The starting antibody Fv sat against the outer membrane lipoprotein omp10 mainly through its long CDR-H3 loop. All structures and binding outcomes described here came from computation, not from experiment.

Target: MTIARKILSAGAAGALATMLAACTTGGSDGPPISSQARGVEGSWLNAEGKAVSTLNGGVFTTVSAETGEKFADGSYTKTGATSVEINGTSLIRQQPIAFNCLLVSINQLNCTSSAGQNFVLTRRS

Starting design: VH: EVQLVESGGGLVQPGGSLRLSCAASGFTFRYSLMHWVRQAPGKGLEWVGWIDPDSDSTNYADSVKGRFTISADTSKNTAYLQMNSLRAEDTAVYYCARQPYYDPFFSPNDEYFAYWGQGTLVTVSS VL: DIQMTQSPSSLSASVGDRVTITCRASQDIDDDLAWYQQKPGKAPKLLIYSADNLGSGVPSRFSGSGSGTDFTLTISSLQPEDFATYYCQQDSGGTVTFGQGTKVEIK

Numbering runs sequentially along each chain. Residues marked VH or VL belong to the antibody, and all others to the target.

At the loop's tip, VH Phe105 lay on a largely hydrophobic strand surface formed by Phe60, Thr62, Ala72, Ile97 and Phe99. Nearby, VH Phe106 met Arg93 and Ile97, and VH Asp103 hydrogen-bonded to Ser90. Both chains also reached the target's N-terminus.

## Step 1: VH 108 and VL 56

Aspartate went in place of VH Pro108 (CDR-H3), which touched Leu8, and phenylalanine in place of VL Ser56 (CDR-L2), which touched Gln95. The pair scored above the start and became the best design so far. The aspartate formed a salt bridge and a backbone hydrogen bond with Arg93, while the phenylalanine stayed against Gln95. Charge pairing and a broader packing surface may both have contributed.

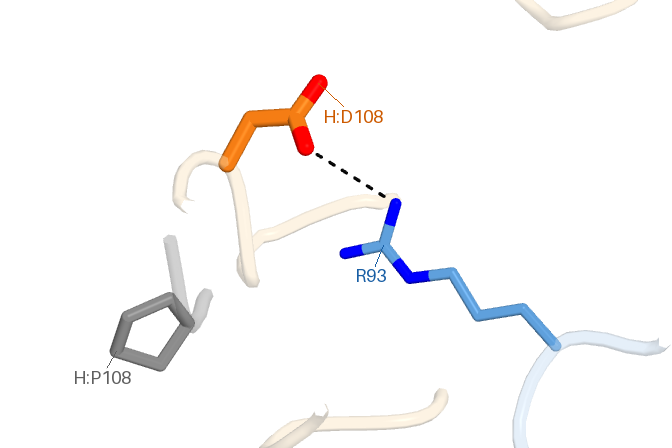
Aspartate in place of VH Pro108 near Arg93, with the old side chain gray, the new one orange and target residues blue. In every panel, a dashed line is a polar contact in that particular model; the text counts only contacts that most of the models share.

## Step 2: VH 110 and VL 94

Threonine replaced VH Asp110 (CDR-H3), which hydrogen-bonded to Thr2 and paired with Arg5, and lysine replaced VL Gly94 (CDR-L3), which grazed Ile3 and Lys6. Predicted binding was about level, and neither swap was kept. Both new residues only brushed the N-terminus, suggesting that the lost salt bridge mattered little or was offset.

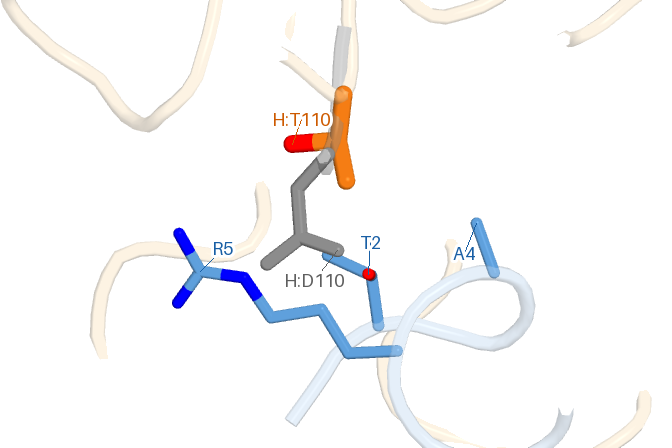
Threonine in place of VH Asp110, with Thr2, Ala4 and Arg5.

## Step 3: VH 102, VH 112 and VL 56

In CDR-H3, glycine went in place of VH Tyr102 and serine in place of VH Tyr112, while aspartate replaced VL Phe56, beside Gln95. VH Tyr102 had hydrogen-bonded to Asn46 and Glu48 and rested against Leu8, Lys50 and Phe71; VH Tyr112 had only skimmed Thr2. The variant scored far below the best design so far and was discarded. It could not be placed reliably on the target. Losing the well-connected VH Tyr102 was a plausible cause, though three rings went at once.

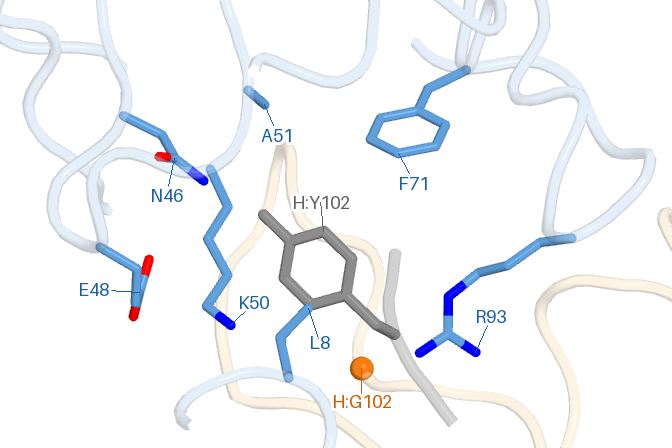
Glycine in place of VH Tyr102, with Asn46, Glu48, Lys50 and Phe71.

## Step 4: VH 102 and 104

Leucine was tried in place of VH Tyr102, with isoleucine in place of VH Pro104, a CDR-H3 residue lying against Ala51 and Phe71. These swaps were predicted to weaken binding greatly and were dropped. No dependable pose emerged. Leucine lacks tyrosine's hydrogen-bonding hydroxyl, and removing proline may have loosened the loop's tip.

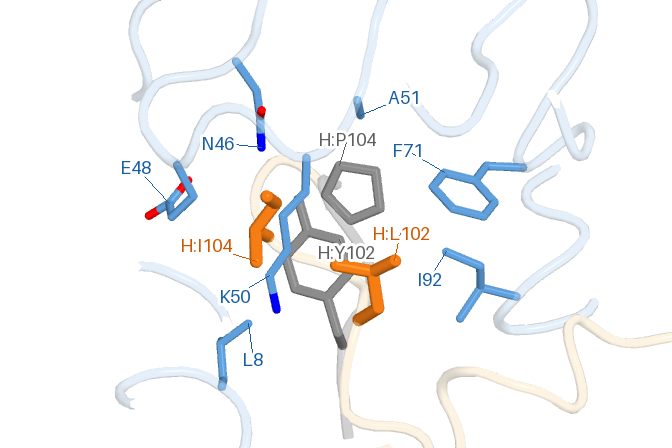
Leucine and isoleucine in place of VH Tyr102 and VH Pro104, with Asn46, Glu48, Ala51 and Phe71.

## Step 5: VH 112 and 113

Late in CDR-H3, proline replaced VH Tyr112, which skimmed Thr2, and methionine replaced VH Phe113, which had no lasting target contact. The swaps were expected to help and were carried forward. Neither new residue held steadily to the target, so direct contacts did not explain the gain. Proline may have restrained the loop in a useful shape.

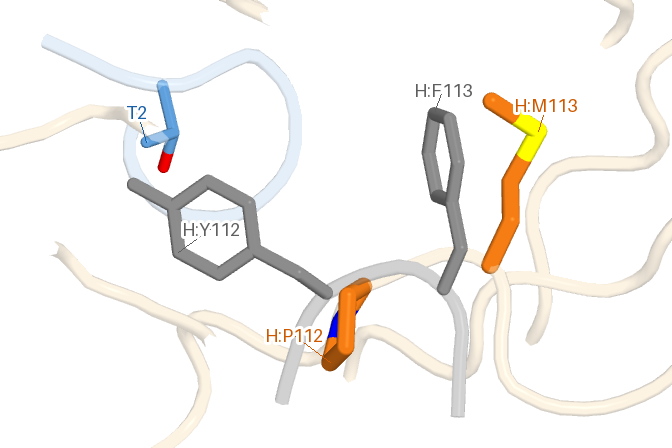
Proline and methionine in place of VH Tyr112 and VH Phe113, with Thr2.

## Step 6: VH 54 and 111

Leucine went in place of VH Asp54 (CDR-H2), which made no stable target contact, and asparagine in place of VH Glu111 (CDR-H3), a salt-bridge partner of Arg93. The result was predicted to bind more tightly and became the best design so far. The pose shifted: asparagine met Ile92 and hydrogen-bonded to Arg93, VH Arg30 paired with Glu66, and leucine remained unengaged. With VH Asp108 available to balance Arg93, a shorter, neutral neighbor may have fitted better.

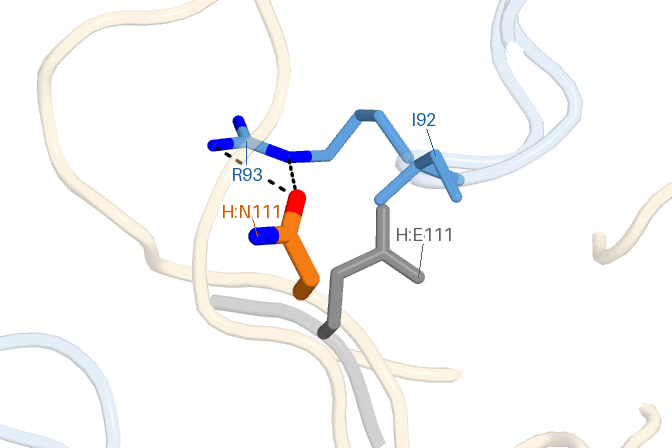
Asparagine in place of VH Glu111, with Ile92 and Arg93.

## Step 7: VH 26, VH 102 and VL 55

Asparagine replaced VH Gly26 (CDR-H1), which grazed Thr67 and Glu69, and glutamine replaced VL Gly55 (CDR-L2), which grazed Gln94. Aspartate replaced VH Tyr102, the partner of Asn46 and Glu48. Together they were expected to hurt badly, and none was retained. In a shifted pose, asparagine hydrogen-bonded to Gln94 and glutamine brushed Gln95, but aspartate had lost the tyrosine's partners. A short, acidic side chain probably suited neither Phe71 nor the like-charged Glu48.

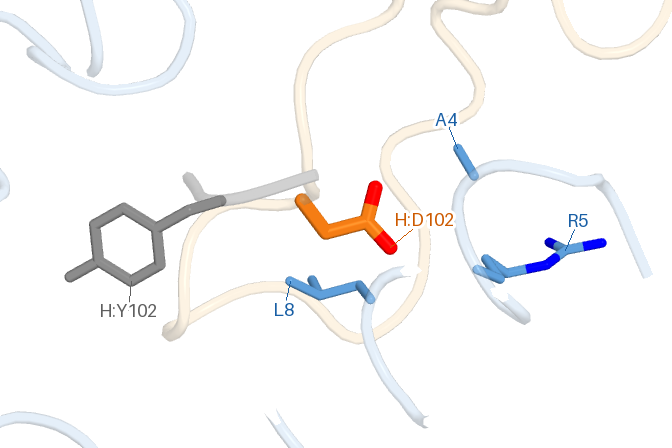
Aspartate in place of VH Tyr102, with Ala4, Arg5 and Leu8.

## Step 8: VH 109, VH 115 and VL 93

In CDR-H3, tyrosine replaced VH Asn109, loosely near Arg5 and Arg93, and lysine replaced VH Tyr115, which hydrogen-bonded to the Leu91 backbone. Alanine replaced VL Gly93 (CDR-L3), which brushed Met1 and Lys6. This design scored below the best design so far and was set aside. The pose moved, leaving the new tyrosine in faint contact and the other two disengaged. The lost hydrogen bond may have been part of the cost.

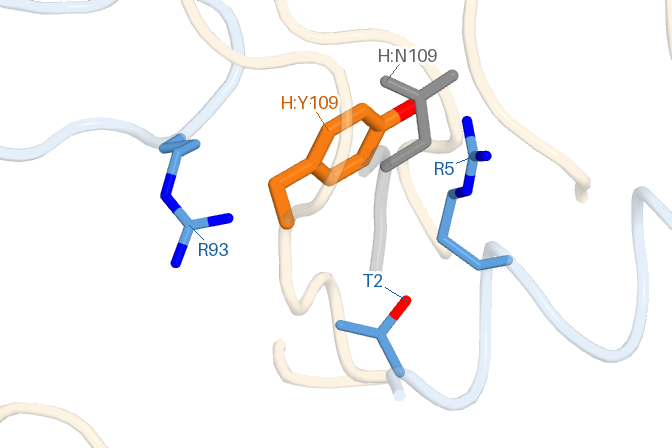
Tyrosine in place of VH Asn109, with Thr2, Arg5 and Arg93.

## Step 9: VH 27 and 104

Threonine went in place of VH Phe27 (CDR-H1), which leaned on Glu69, and tyrosine in place of VH Pro104, beside Ala51 and Phe71. Much weaker binding was predicted, and the pair was rejected. The complex had no trustworthy arrangement. As in step 4, the site may have needed a compact, rigid proline, although neither step changed it alone.

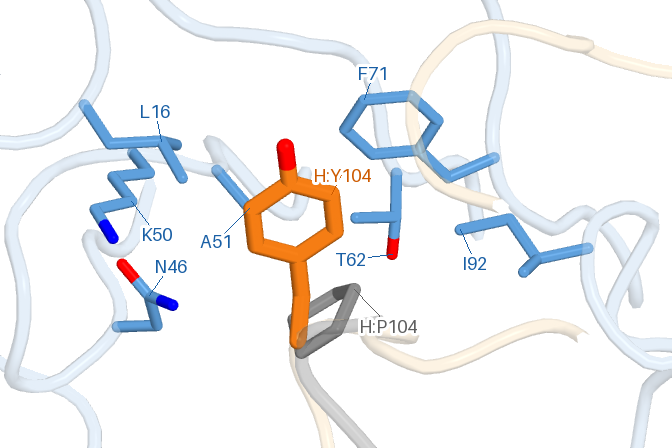
Tyrosine in place of VH Pro104, with Ala51, Thr62 and Phe71.

## Step 10: VH 101

The only swap was tryptophan in place of VH Tyr101 (CDR-H3), which touched Ala4 and Ile7. It was predicted to strengthen binding and was kept. Tryptophan lay against Arg5, and farther away VH Thr28 gained contacts with Glu66, Thr67 and Glu69. The broad indole ring is a good partner for arginine, which may explain the benefit.

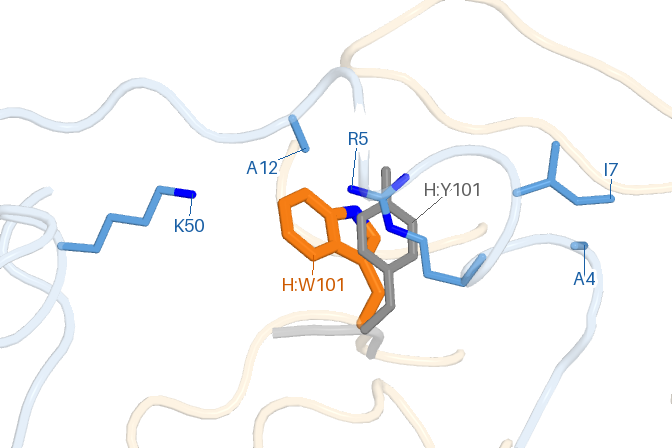
Tryptophan in place of VH Tyr101, with Ala4, Arg5 and Ile7.

## Step 11: VH 109, VH 110 and VL 55

Aspartate replaced VH Asn109, which touched Arg5, and asparagine replaced VH Asp110, which touched Met1 and bonded through its backbone to Arg93. Leucine replaced VL Gly55, at the edge of Gln94. The trio scored above the best design so far and took its place. Aspartate met Met1 and Ile3, hydrogen-bonding to the latter's backbone, while asparagine preserved the Arg93 bond and leucine settled against Gln94. Closer fit at both sites probably contributed.

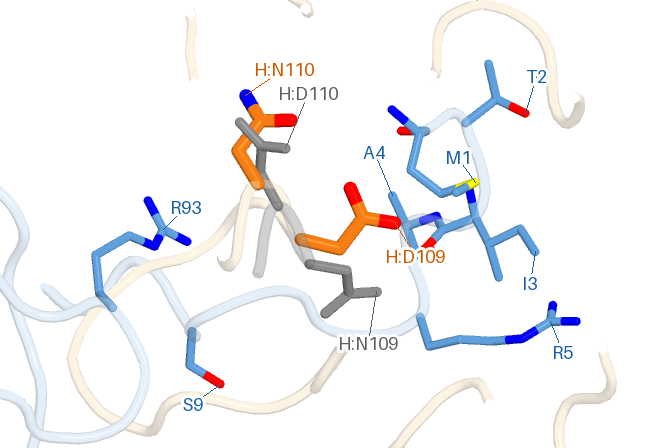
Aspartate and asparagine in place of VH Asn109 and VH Asp110, with Met1, Ile3, Arg5 and Arg93.

## Step 12: VH 33 and 112

Proline went in place of VH Leu33 (CDR-H1), which touched Ile3, and leucine in place of VH Pro112, by then against Arg93. The variant was predicted to bind far more weakly and was abandoned. Its placement was too uncertain to read contacts from. Adding proline to one loop and removing it from another could have distorted either.

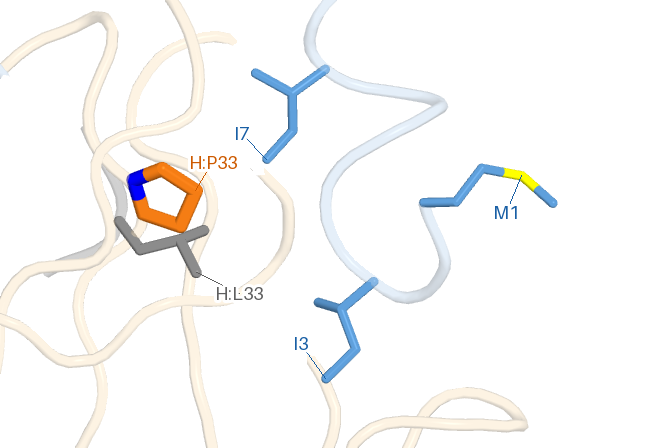
Proline in place of VH Leu33, with Met1, Ile3 and Ile7.

## Step 13: VH 28, VH 52 and VL 56

Valine replaced VH Thr28 (CDR-H1), which hydrogen-bonded to Ser64, Thr67 and Glu69, and tryptophan replaced VH Asp52 (CDR-H2), which paired with Arg5. Leucine replaced VL Phe56, which covered Thr89, Gln94 and Gln95. The design scored far below the best design so far and was not adopted. Valine kept only its backbone bond to Glu69 and contact with Thr67, tryptophan met Ile7, and leucine lost Gln95. The added hydrophobic surface apparently could not repay the missing polar bonds.

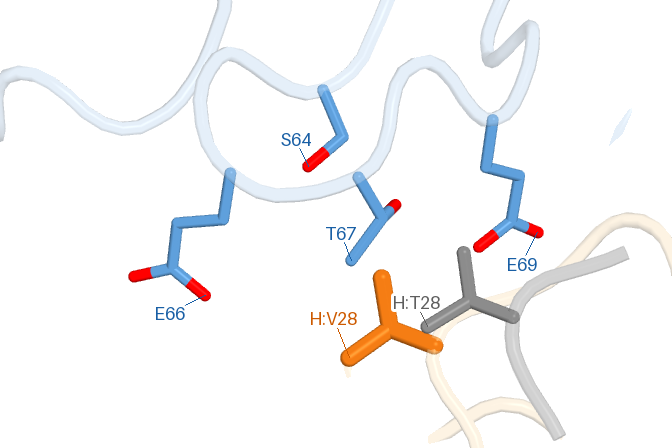
Valine in place of VH Thr28, with Ser64, Glu66, Thr67 and Glu69.

## Step 14: VH 111 and VL 56

Glutamate returned in place of VH Asn111, which engaged Ile92 and Arg93, and serine in place of VL Phe56, which spanned Thr89, Gln94 and Gln95. Restoring these starting residues was expected to hurt considerably, so both were left out. Glutamate regained its Arg93 salt bridge but lost Ile92, and serine made no lasting contact. The lost packing likely outweighed the recovered charge pair.

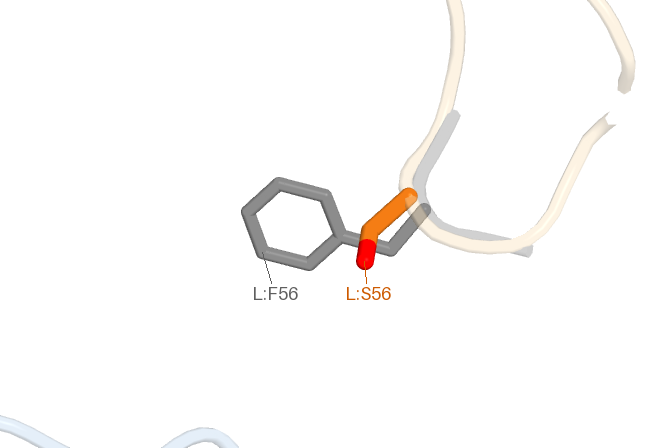
Serine in place of VL Phe56, with no target residue close enough to be drawn.

## Step 15: VH 26 and 107

Serine went in place of VH Gly26, which grazed Glu69, and tyrosine in place of VH Ser107 (CDR-H3), which had no regular target partner. The pair was predicted to weaken binding sharply and was discarded. Serine merely brushed Glu69 and tyrosine Glu48, while VH Thr28 lost its hydrogen bonds to Ser64 and Thr67. Glycine may have allowed CDR-H1 a favorable backbone shape, consistent with step 7.

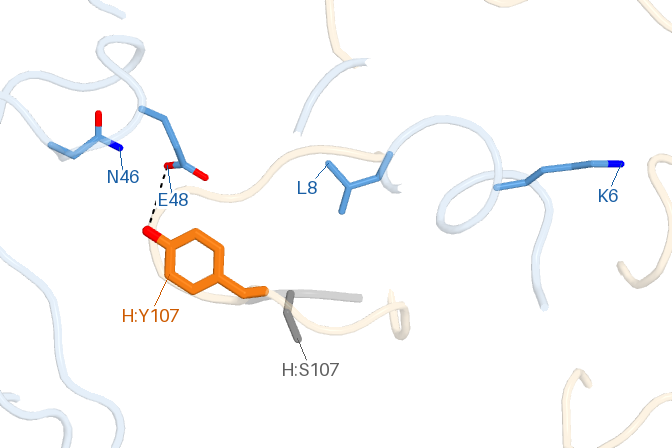
Tyrosine in place of VH Ser107, with Lys6, Leu8, Asn46 and Glu48.

## What the predictions favored

The design from step 11 was the best overall, scoring far above the start with a confidently modelled interface.

Final design: VH: EVQLVESGGGLVQPGGSLRLSCAASGFTFRYSLMHWVRQAPGKGLEWVGWIDPLSDSTNYADSVKGRFTISADTSKNTAYLQMNSLRAEDTAVYYCARQPWYDPFFSDDNNPMAYWGQGTLVTVSS VL: DIQMTQSPSSLSASVGDRVTITCRASQDIDDDLAWYQQKPGKAPKLLIYSADNLLFGVPSRFSGSGSGTDFTLTISSLQPEDFATYYCQQDSGGTVTFGQGTKVEIK

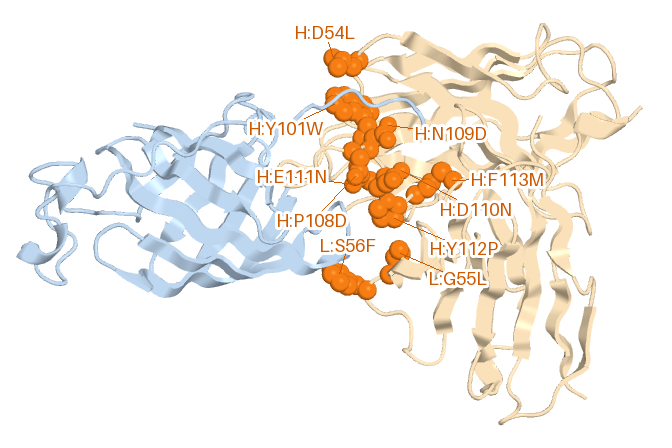
The final complex, with the target pale blue, the binder pale orange and side chains differing from the start as orange spheres.

The predictions favored a CDR-H3 tip with tyrosine at VH 102 bridging Asn46, Glu48 and Phe71, and compact proline at VH 104. Phenylalanines at VH 105 and 106 covered the hydrophobic strand surface, though neither was varied. Arg93 was best served by aspartate at VH 108, neutral amides at VH 110 and 111, and proline at VH 112.

Around this core, the favored design offered tryptophan at VH 101 and aspartate at VH 52 to Arg5, and aspartate at VH 109 to the Ile3 backbone. A hydroxyl at VH 28 served the Ser64–Glu69 stretch, while leucine and phenylalanine at VL 55 and 56 covered Gln94 and Gln95.

The predictions argued against replacing VH Tyr102, VH Gly26 or either CDR-H3 proline at VH 104 and 112, shrinking VL Phe56, or trading bonded polar groups for hydrophobic ones. Those cautions all rested on combined swaps, and only the tryptophan at VH 101 was assessed alone.